Student: Which surface of the target does the binder cover?

Tutor: The target is a PaaI family thioesterase, and the site is an exposed strand edge with the helices beside it. The minibinder pairs a strand with that edge and lays a helix alongside. All structures and binding outcomes here are computed predictions, with no measurement behind them.

Student: Here is the target: MTALEVQNLIRMGLPMAEDIDLRIDRLDEEGVLARVPFHAKLVRPGGTLSGPTIMALGDAAMYAVVLGRLGRVEMAVTANLNINFLARPKPVDLIAEARILRLSRRQAVCEVQLYSQGEEGELVAHVTGTYALPQ

And the starting binder: DFFFWEAAYFLFFFLMDSFEDEPNLTVNFTLLDDGTYVLTATDEKVTITIEFNEDRFRIYREEHDDQ

Folding the sequences together gives this model.
Amino acid sequence: MTALEVQNLIRMGLPMAEDIDLRIDRLDEEGVLARVPFHAKLVRPGGTLSGPTIMALGDAAMYAVVLGRLGRVEMAVTANLNINFLARPKPVDLIAEARILRLSRRQAVCEVQLYSQGEEGELVAHVTGTYALPQ
Amino acid sequence: DFFFWEAAYFLFFFLMDSFEDEPNLTVNFTLLDDGTYVLTATDEKVTITIEFNEDRFRIYREEHDDQ
Repeated sequence: MTALEVQNLIRMGLPMAEDIDLRIDRLDEEGVLARVPFHAKLVRPGGTLSGPTIMALGDAAMYAVVLGRLGRVEMAVTANLNINFLARPKPVDLIAEARILRLSRRQAVCEVQLYSQGEEGELVAHVTGTYALPQ
Repeated sequence: DFFFWEAAYFLFFFLMDSFEDEPNLTVNFTLLDDGTYVLTATDEKVTITIEFNEDRFRIYREEHDDQ
């Protein structure tokens, strides 16, 4: 699947991805680069939107890397997802780089690194997750 | 599937109001074998846990000791 095809599929199937304006900038054998464009309304005072937006991007990027490797997998189920919030994002686009760490017949283990655009070495959040795969 | 995780994201929004932009926050989602979802959010001061499935919803809060 192309990056645009994955983007459209995720935004159609997950209202949160549509609400945050999810973009899939790169999808290849090394992984996925996903992005949420900066919108002032997403990071306004109150701060609650920044946390959910960060998690939504991480989860969407993780699902995108699985779709890119396996194609449409209607029965894939998230068995576990863990996110550590490490730093407050800057008022710029938020970037997520997702990759598969281990792929077997029944399981995909993934990692996502999230950071503010231009600050690749300064993680905002770190995600690990496990998908249970249909046979 | 996507529909189950939409409910989890809604509950996560509820939790984040309690923790507001704090670094050192950890959030975990786990699907148990019996079909129950467990959502846990933890920072230095408090742990909030939500357990839910089709039949029930429980939320509880544990405050960490101040030293």

What does F12M/T30S do? Binder Phe12 packs against target Gly51, Pro52, Met55 and Phe85, and Thr30 hydrogen-bonds to target Asn80.

Tutor: Predicted affinity is about the same. Met12 keeps only target Met55 and Ser30 loses the hydrogen bond, so neither original side chain seems essential.

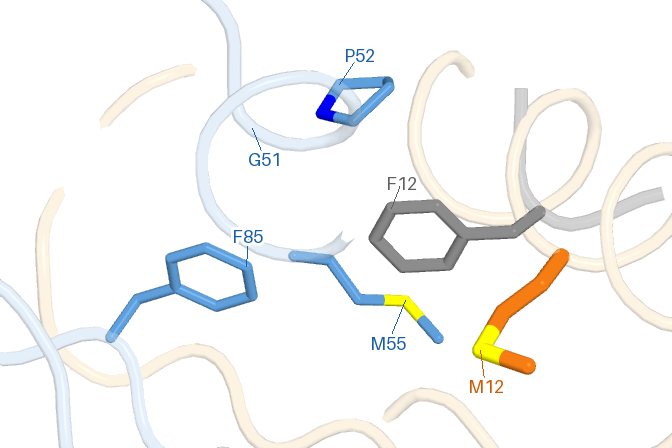
F12M near target Gly51, Pro52, Met55 and Phe85, with the old side chain gray, the new orange and target residues blue. Each close-up shows one of several predicted models, with close polar atoms joined by dashes; the description keeps to bonds found in a majority of the models.

Student: And Y9H/E20Q? The binder's helical Tyr9 touches target Met16, Met55 and Ala56 and hydrogen-bonds to Asp59; its Glu20 has no lasting contact.

Tutor: The pair is predicted to be harmless. His9 touches only target Met16, and Gln20 stays free. Binder Trp5 and Val27 pick up target Met55, perhaps compensating.

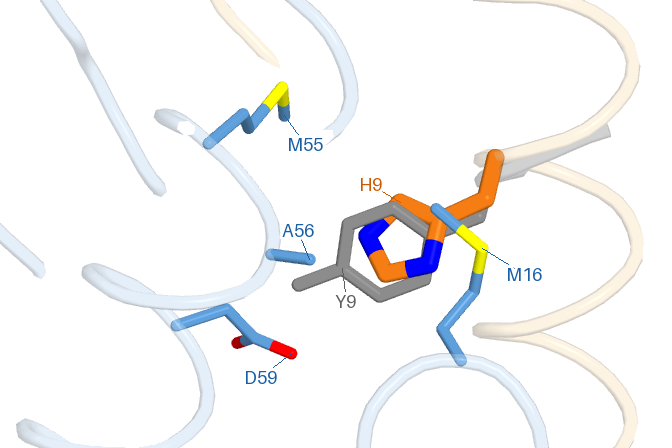
Y9H beside target Met16, Met55, Ala56 and Asp59.

Student: What about E6D/M16F? In the binder's helix, Glu6 grazes target Pro15 and Met16 rests on target Pro52.

Tutor: Binding is computed to be much as before. Asp6 has no partner, while Phe16 adds target Arg44 and Gly51. The ring apparently fits without paying off.

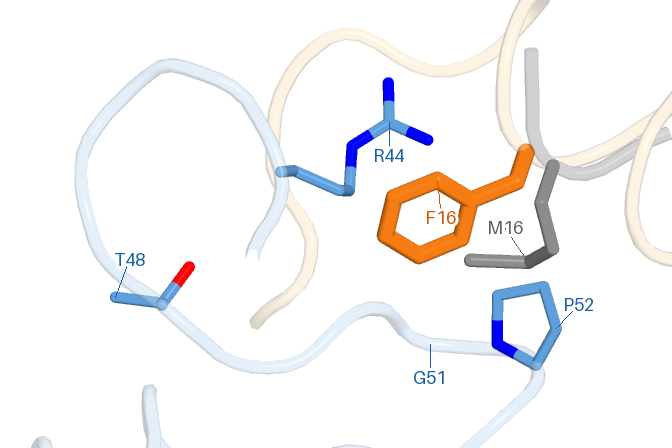
M16F among target Arg44, Thr48, Gly51 and Pro52.

Student: D1E/V27T? Binder Asp1 brushes target Ala76 and Val77; Val27, on the strand, pairs backbones with target Ile83 and packs against it.

Tutor: This variant is predicted to bind more weakly. Glu1 only skims target Val77. Thr27 keeps the pairing but loses the packing, possibly because a hydroxyl suits that hydrophobic neighbor poorly.

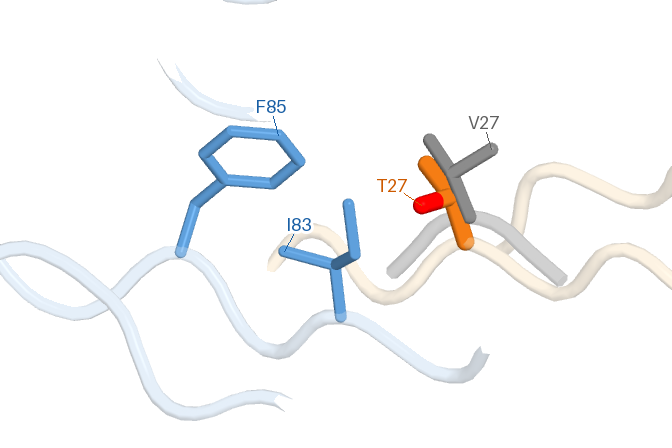
V27T next to target Ile83 and Phe85.

Student: How does F2V/E20M fare? Binder Phe2 lies against target Gly13, and Glu20 is a free loop residue.

Tutor: Predicted affinity hardly moves. Val2 loses contact, and Met20 hydrogen-bonds through backbone to target Arg44. In this pose the ring seems to contribute little.

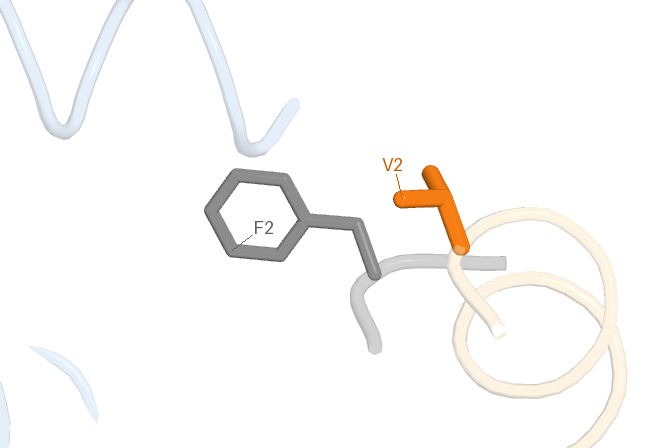
F2V, with the old binder overlaid on the new pose and no target residue near enough to draw.

Student: F13V/N28L? Binder Phe13 covers target Met16 and Pro52, and Asn28 hydrogen-bonds to target Asn80 and Asn82.

Tutor: Expect a weaker binder. Val13 reaches only target Pro52, Leu28 merely packs on Asn82, and binder Phe29 and Thr30 lose their bonds to target Asn80. Either reduced bulk or lost polarity could be responsible.

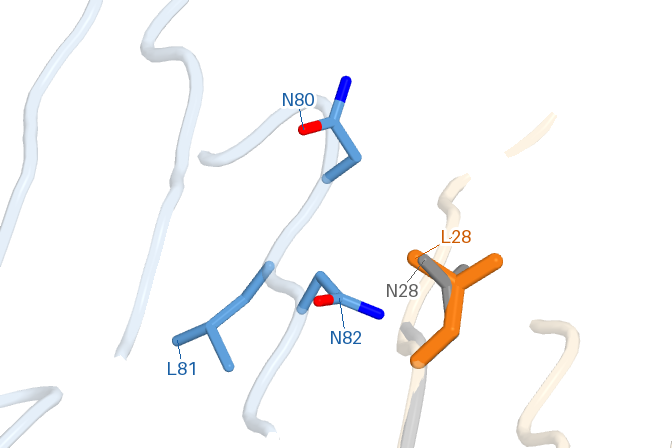
N28L facing target Asn80, Leu81 and Asn82.

Student: W5N/P23V? Binder Trp5 sits on target Thr78, while Pro23, early in the strand, lightly touches target Phe85, Leu86 and Ala87.

Tutor: It is predicted to bind more tightly and becomes the current lead. Asn5 has no steady contact, but Val23 packs on target Ala87 and Arg88. Valine suits strands better than proline, which may help, though neither mutation appears alone.

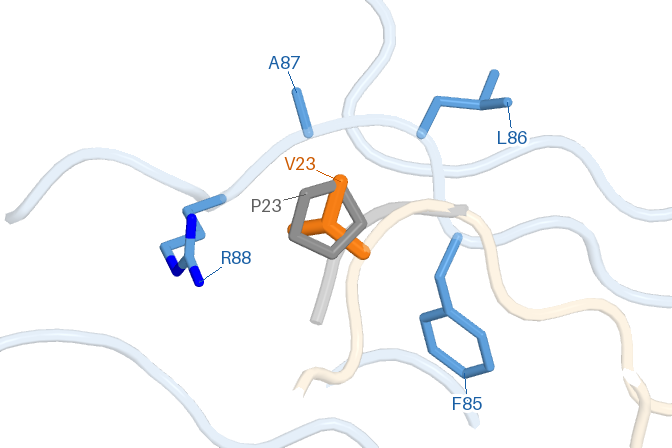
P23V near target Phe85, Leu86, Ala87 and Arg88.

Student: On that lead, what about D1E/L25I? Binder Asp1 now grazes target Glu74; Leu25 pairs backbones with target Phe85 and packs against it.

Tutor: The computed effect is neutral. Glu1 meets target Met75, and Ile25 keeps the pairing without the packing, suggesting the backbone matters more here.

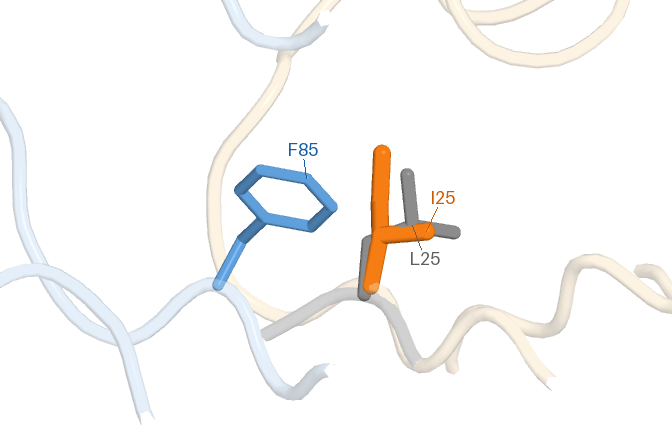
L25I beside target Phe85.

Student: And L25R/N28D? Binder Leu25 has those same contacts, and Asn28 hydrogen-bonds to target Asn80.

Tutor: That is computed to be unfavorable. Arg25 keeps both kinds of contact with target Phe85, and Asp28 switches to Asn82. Binder Phe29 and Thr30 again release target Asn80, so position 28 is the likelier culprit.

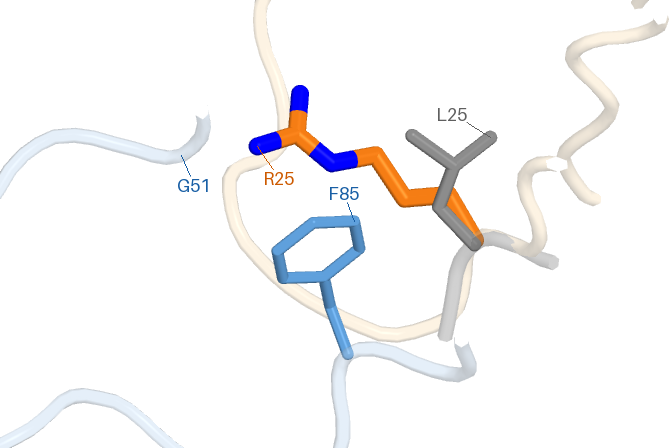
L25R near target Gly51 and Phe85.

Student: F4Q/E22L? Binder Phe4 has no steady partner; Glu22 forms a salt bridge with target Arg44 and hydrogen-bonds to the Gly51 backbone.

Tutor: Predicted affinity is higher, and this is now the current lead. Gln4 stays free, while Leu22 packs on target Gly51 and Phe85. Covering that nonpolar patch may outweigh the polar bonds, though Gln4 could contribute too.

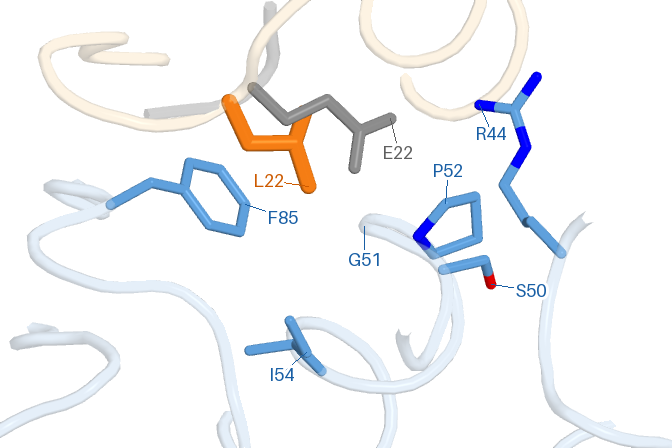
E22L among target Arg44, Gly51, Pro52 and Phe85.

Student: D1S/Q4D? Binder Asp1 now skims target Tyr63, Ala76, Thr78 and Tyr131, and Gln4 holds nothing.

Tutor: The variant is expected to be a stronger binder and takes over as the current lead. Ser1 hydrogen-bonds to target Asp59, and Asp4 touches Val77. Binder Phe2 gains backbone pairing with target Thr78 and packing on Tyr131. Removing an acidic side chain near target Asp59 plausibly lets this end settle.

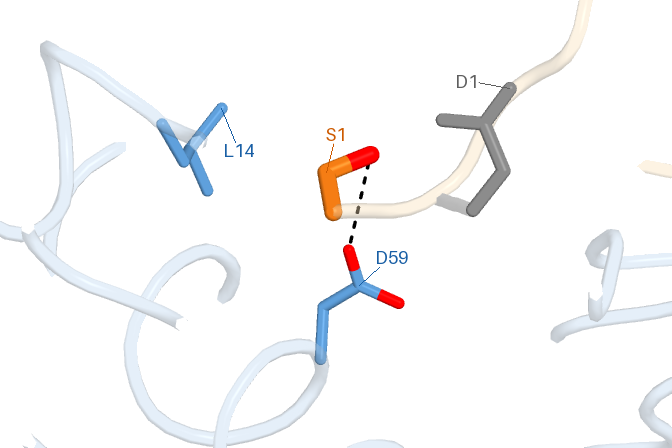
D1S near target Leu14 and Asp59, with the old binder overlaid on the new pose.

Student: D17R/L22E? The binder's helical Asp17 makes a salt bridge with target Arg44 and touches Pro52; Leu22 covers target Gly51 and Phe85.

Tutor: Predicted affinity is lower. Glu22 regains its polar bonds to target Arg44 and Gly51, but Arg17 finds no partner. Like-charge repulsion and lost leucine packing may both count.

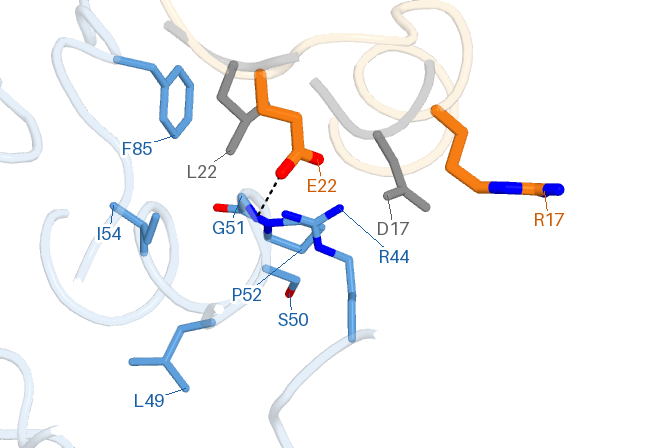
L22E and D17R around target Arg44, Gly51, Pro52 and Phe85.

Student: F2L/D17P? Binder Phe2 packs on target Tyr63, Ala76 and Tyr131 and pairs with Thr78; Asp17 bridges to target Arg44.

Tutor: Together they are predicted to be harmful. The pose shifts, Leu2 moves toward target Ile10, Leu14 and Asp59, and Pro17 loses contact. Proline removes the salt bridge and probably disturbs the helix.

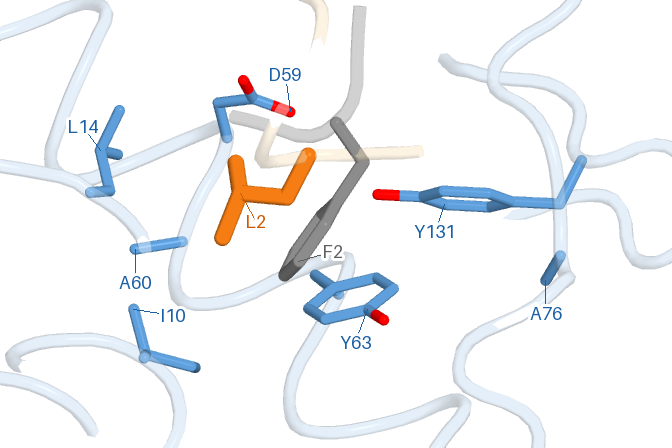
F2L amid target Ile10, Leu14, Asp59, Tyr63 and Tyr131.

Student: D4F/N28Y? Binder Asp4 touches target Val77, and Asn28 hydrogen-bonds to target Asn82.

Tutor: This one is predicted to bind more weakly. Phe4 reaches target Gly13, Leu14 and Tyr63, while Tyr28 packs on Asn80 and Asn82 without hydrogen bonding. Binder Phe2 loses target Tyr63, Thr78 and Tyr131, so the added ring at position 4 may displace it.

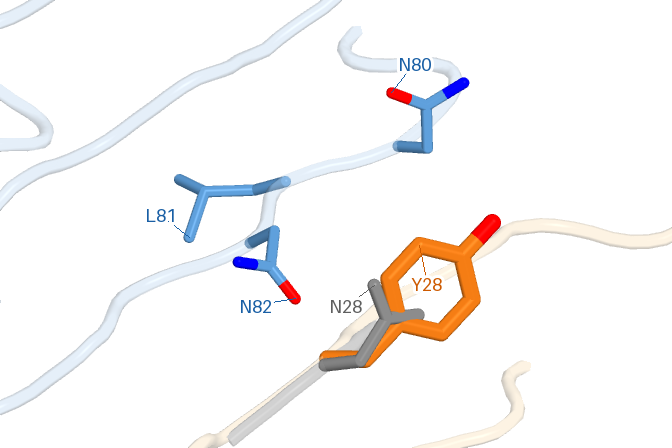
N28Y against target Asn80, Leu81 and Asn82.

Student: F2L/E63Y? Binder Phe2 sits by the target's tyrosines, and Glu63, on another binder strand, has no steady contact.

Tutor: It is expected to be a weaker binder. The binder's Tyr63 stays unengaged, and Leu2 keeps a backbone bond to target Thr78 but loses the packing. Unlike in the starting pose, the ring now appears to matter.

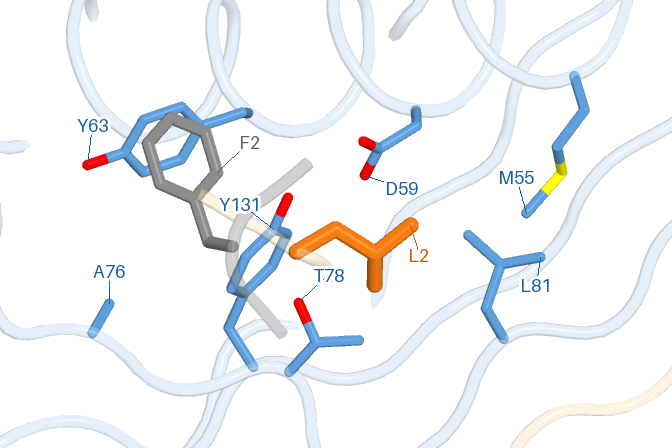
F2L near target Tyr63, Ala76, Thr78 and Tyr131.

Student: F3L/F10Y? Binder Phe3 packs on target Leu81, and the helical Phe10 has no lasting contact.

Tutor: The change is computed to be unfavorable. Tyr10 remains free and Leu3 just brushes target Asp59. Binder Ser1 and Phe2 lose their hydrogen bonds, suggesting Phe3 braces this end.

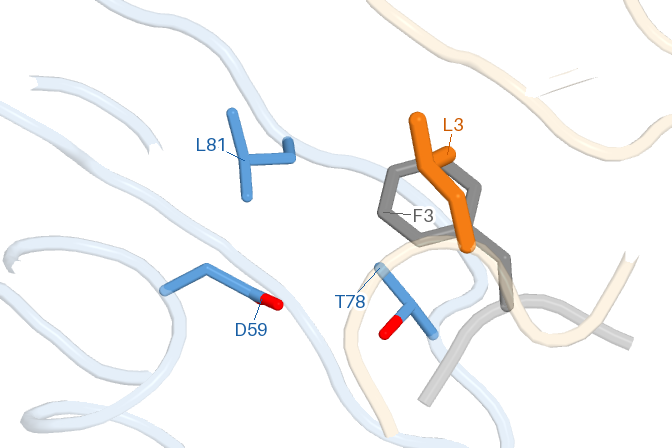
F3L near target Asp59, Thr78 and Leu81.

Student: Which design is best overall?

Tutor: The current lead, carrying D1S/F4D/W5N/E22L/P23V. It has a confidently modelled interface and is predicted to bind far more tightly than the start: SFFDNEAAYFLFFFLMDSFEDLVNLTVNFTLLDDGTYVLTATDEKVTITIEFNEDRFRIYREEHDDQ

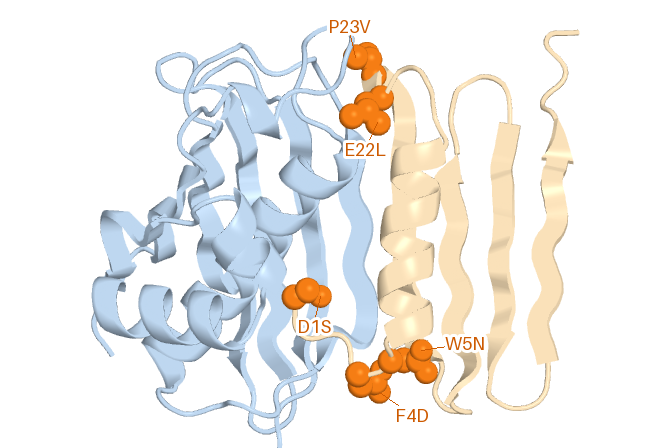
The final complex, with the target pale blue, the binder pale orange and the changed side chains as orange spheres.

Student: So what does this target want?

Tutor: The predictions favor a binder strand paired with target Ala79, Leu81, Ile83 and Phe85. Along it, they favor hydrophobic binder residues at 22, 23 and 27, and asparagine at 28 facing the target's asparagines. In the binder's helix, they favor a bulky Phe13 over target Pro52 and Met55, and an acidic Asp17 by target Arg44. At the N-terminus, they favor a small polar Ser1 near target Asp59, with aromatic rings at 2 and 3 against target Tyr63, Tyr131 and Leu81.

They argue against shrinking those rings, a ring at binder position 4, arginine or proline at 17, threonine at 27 and replacing Asn28. Since the mutations come in pairs, each single-position preference remains an inference.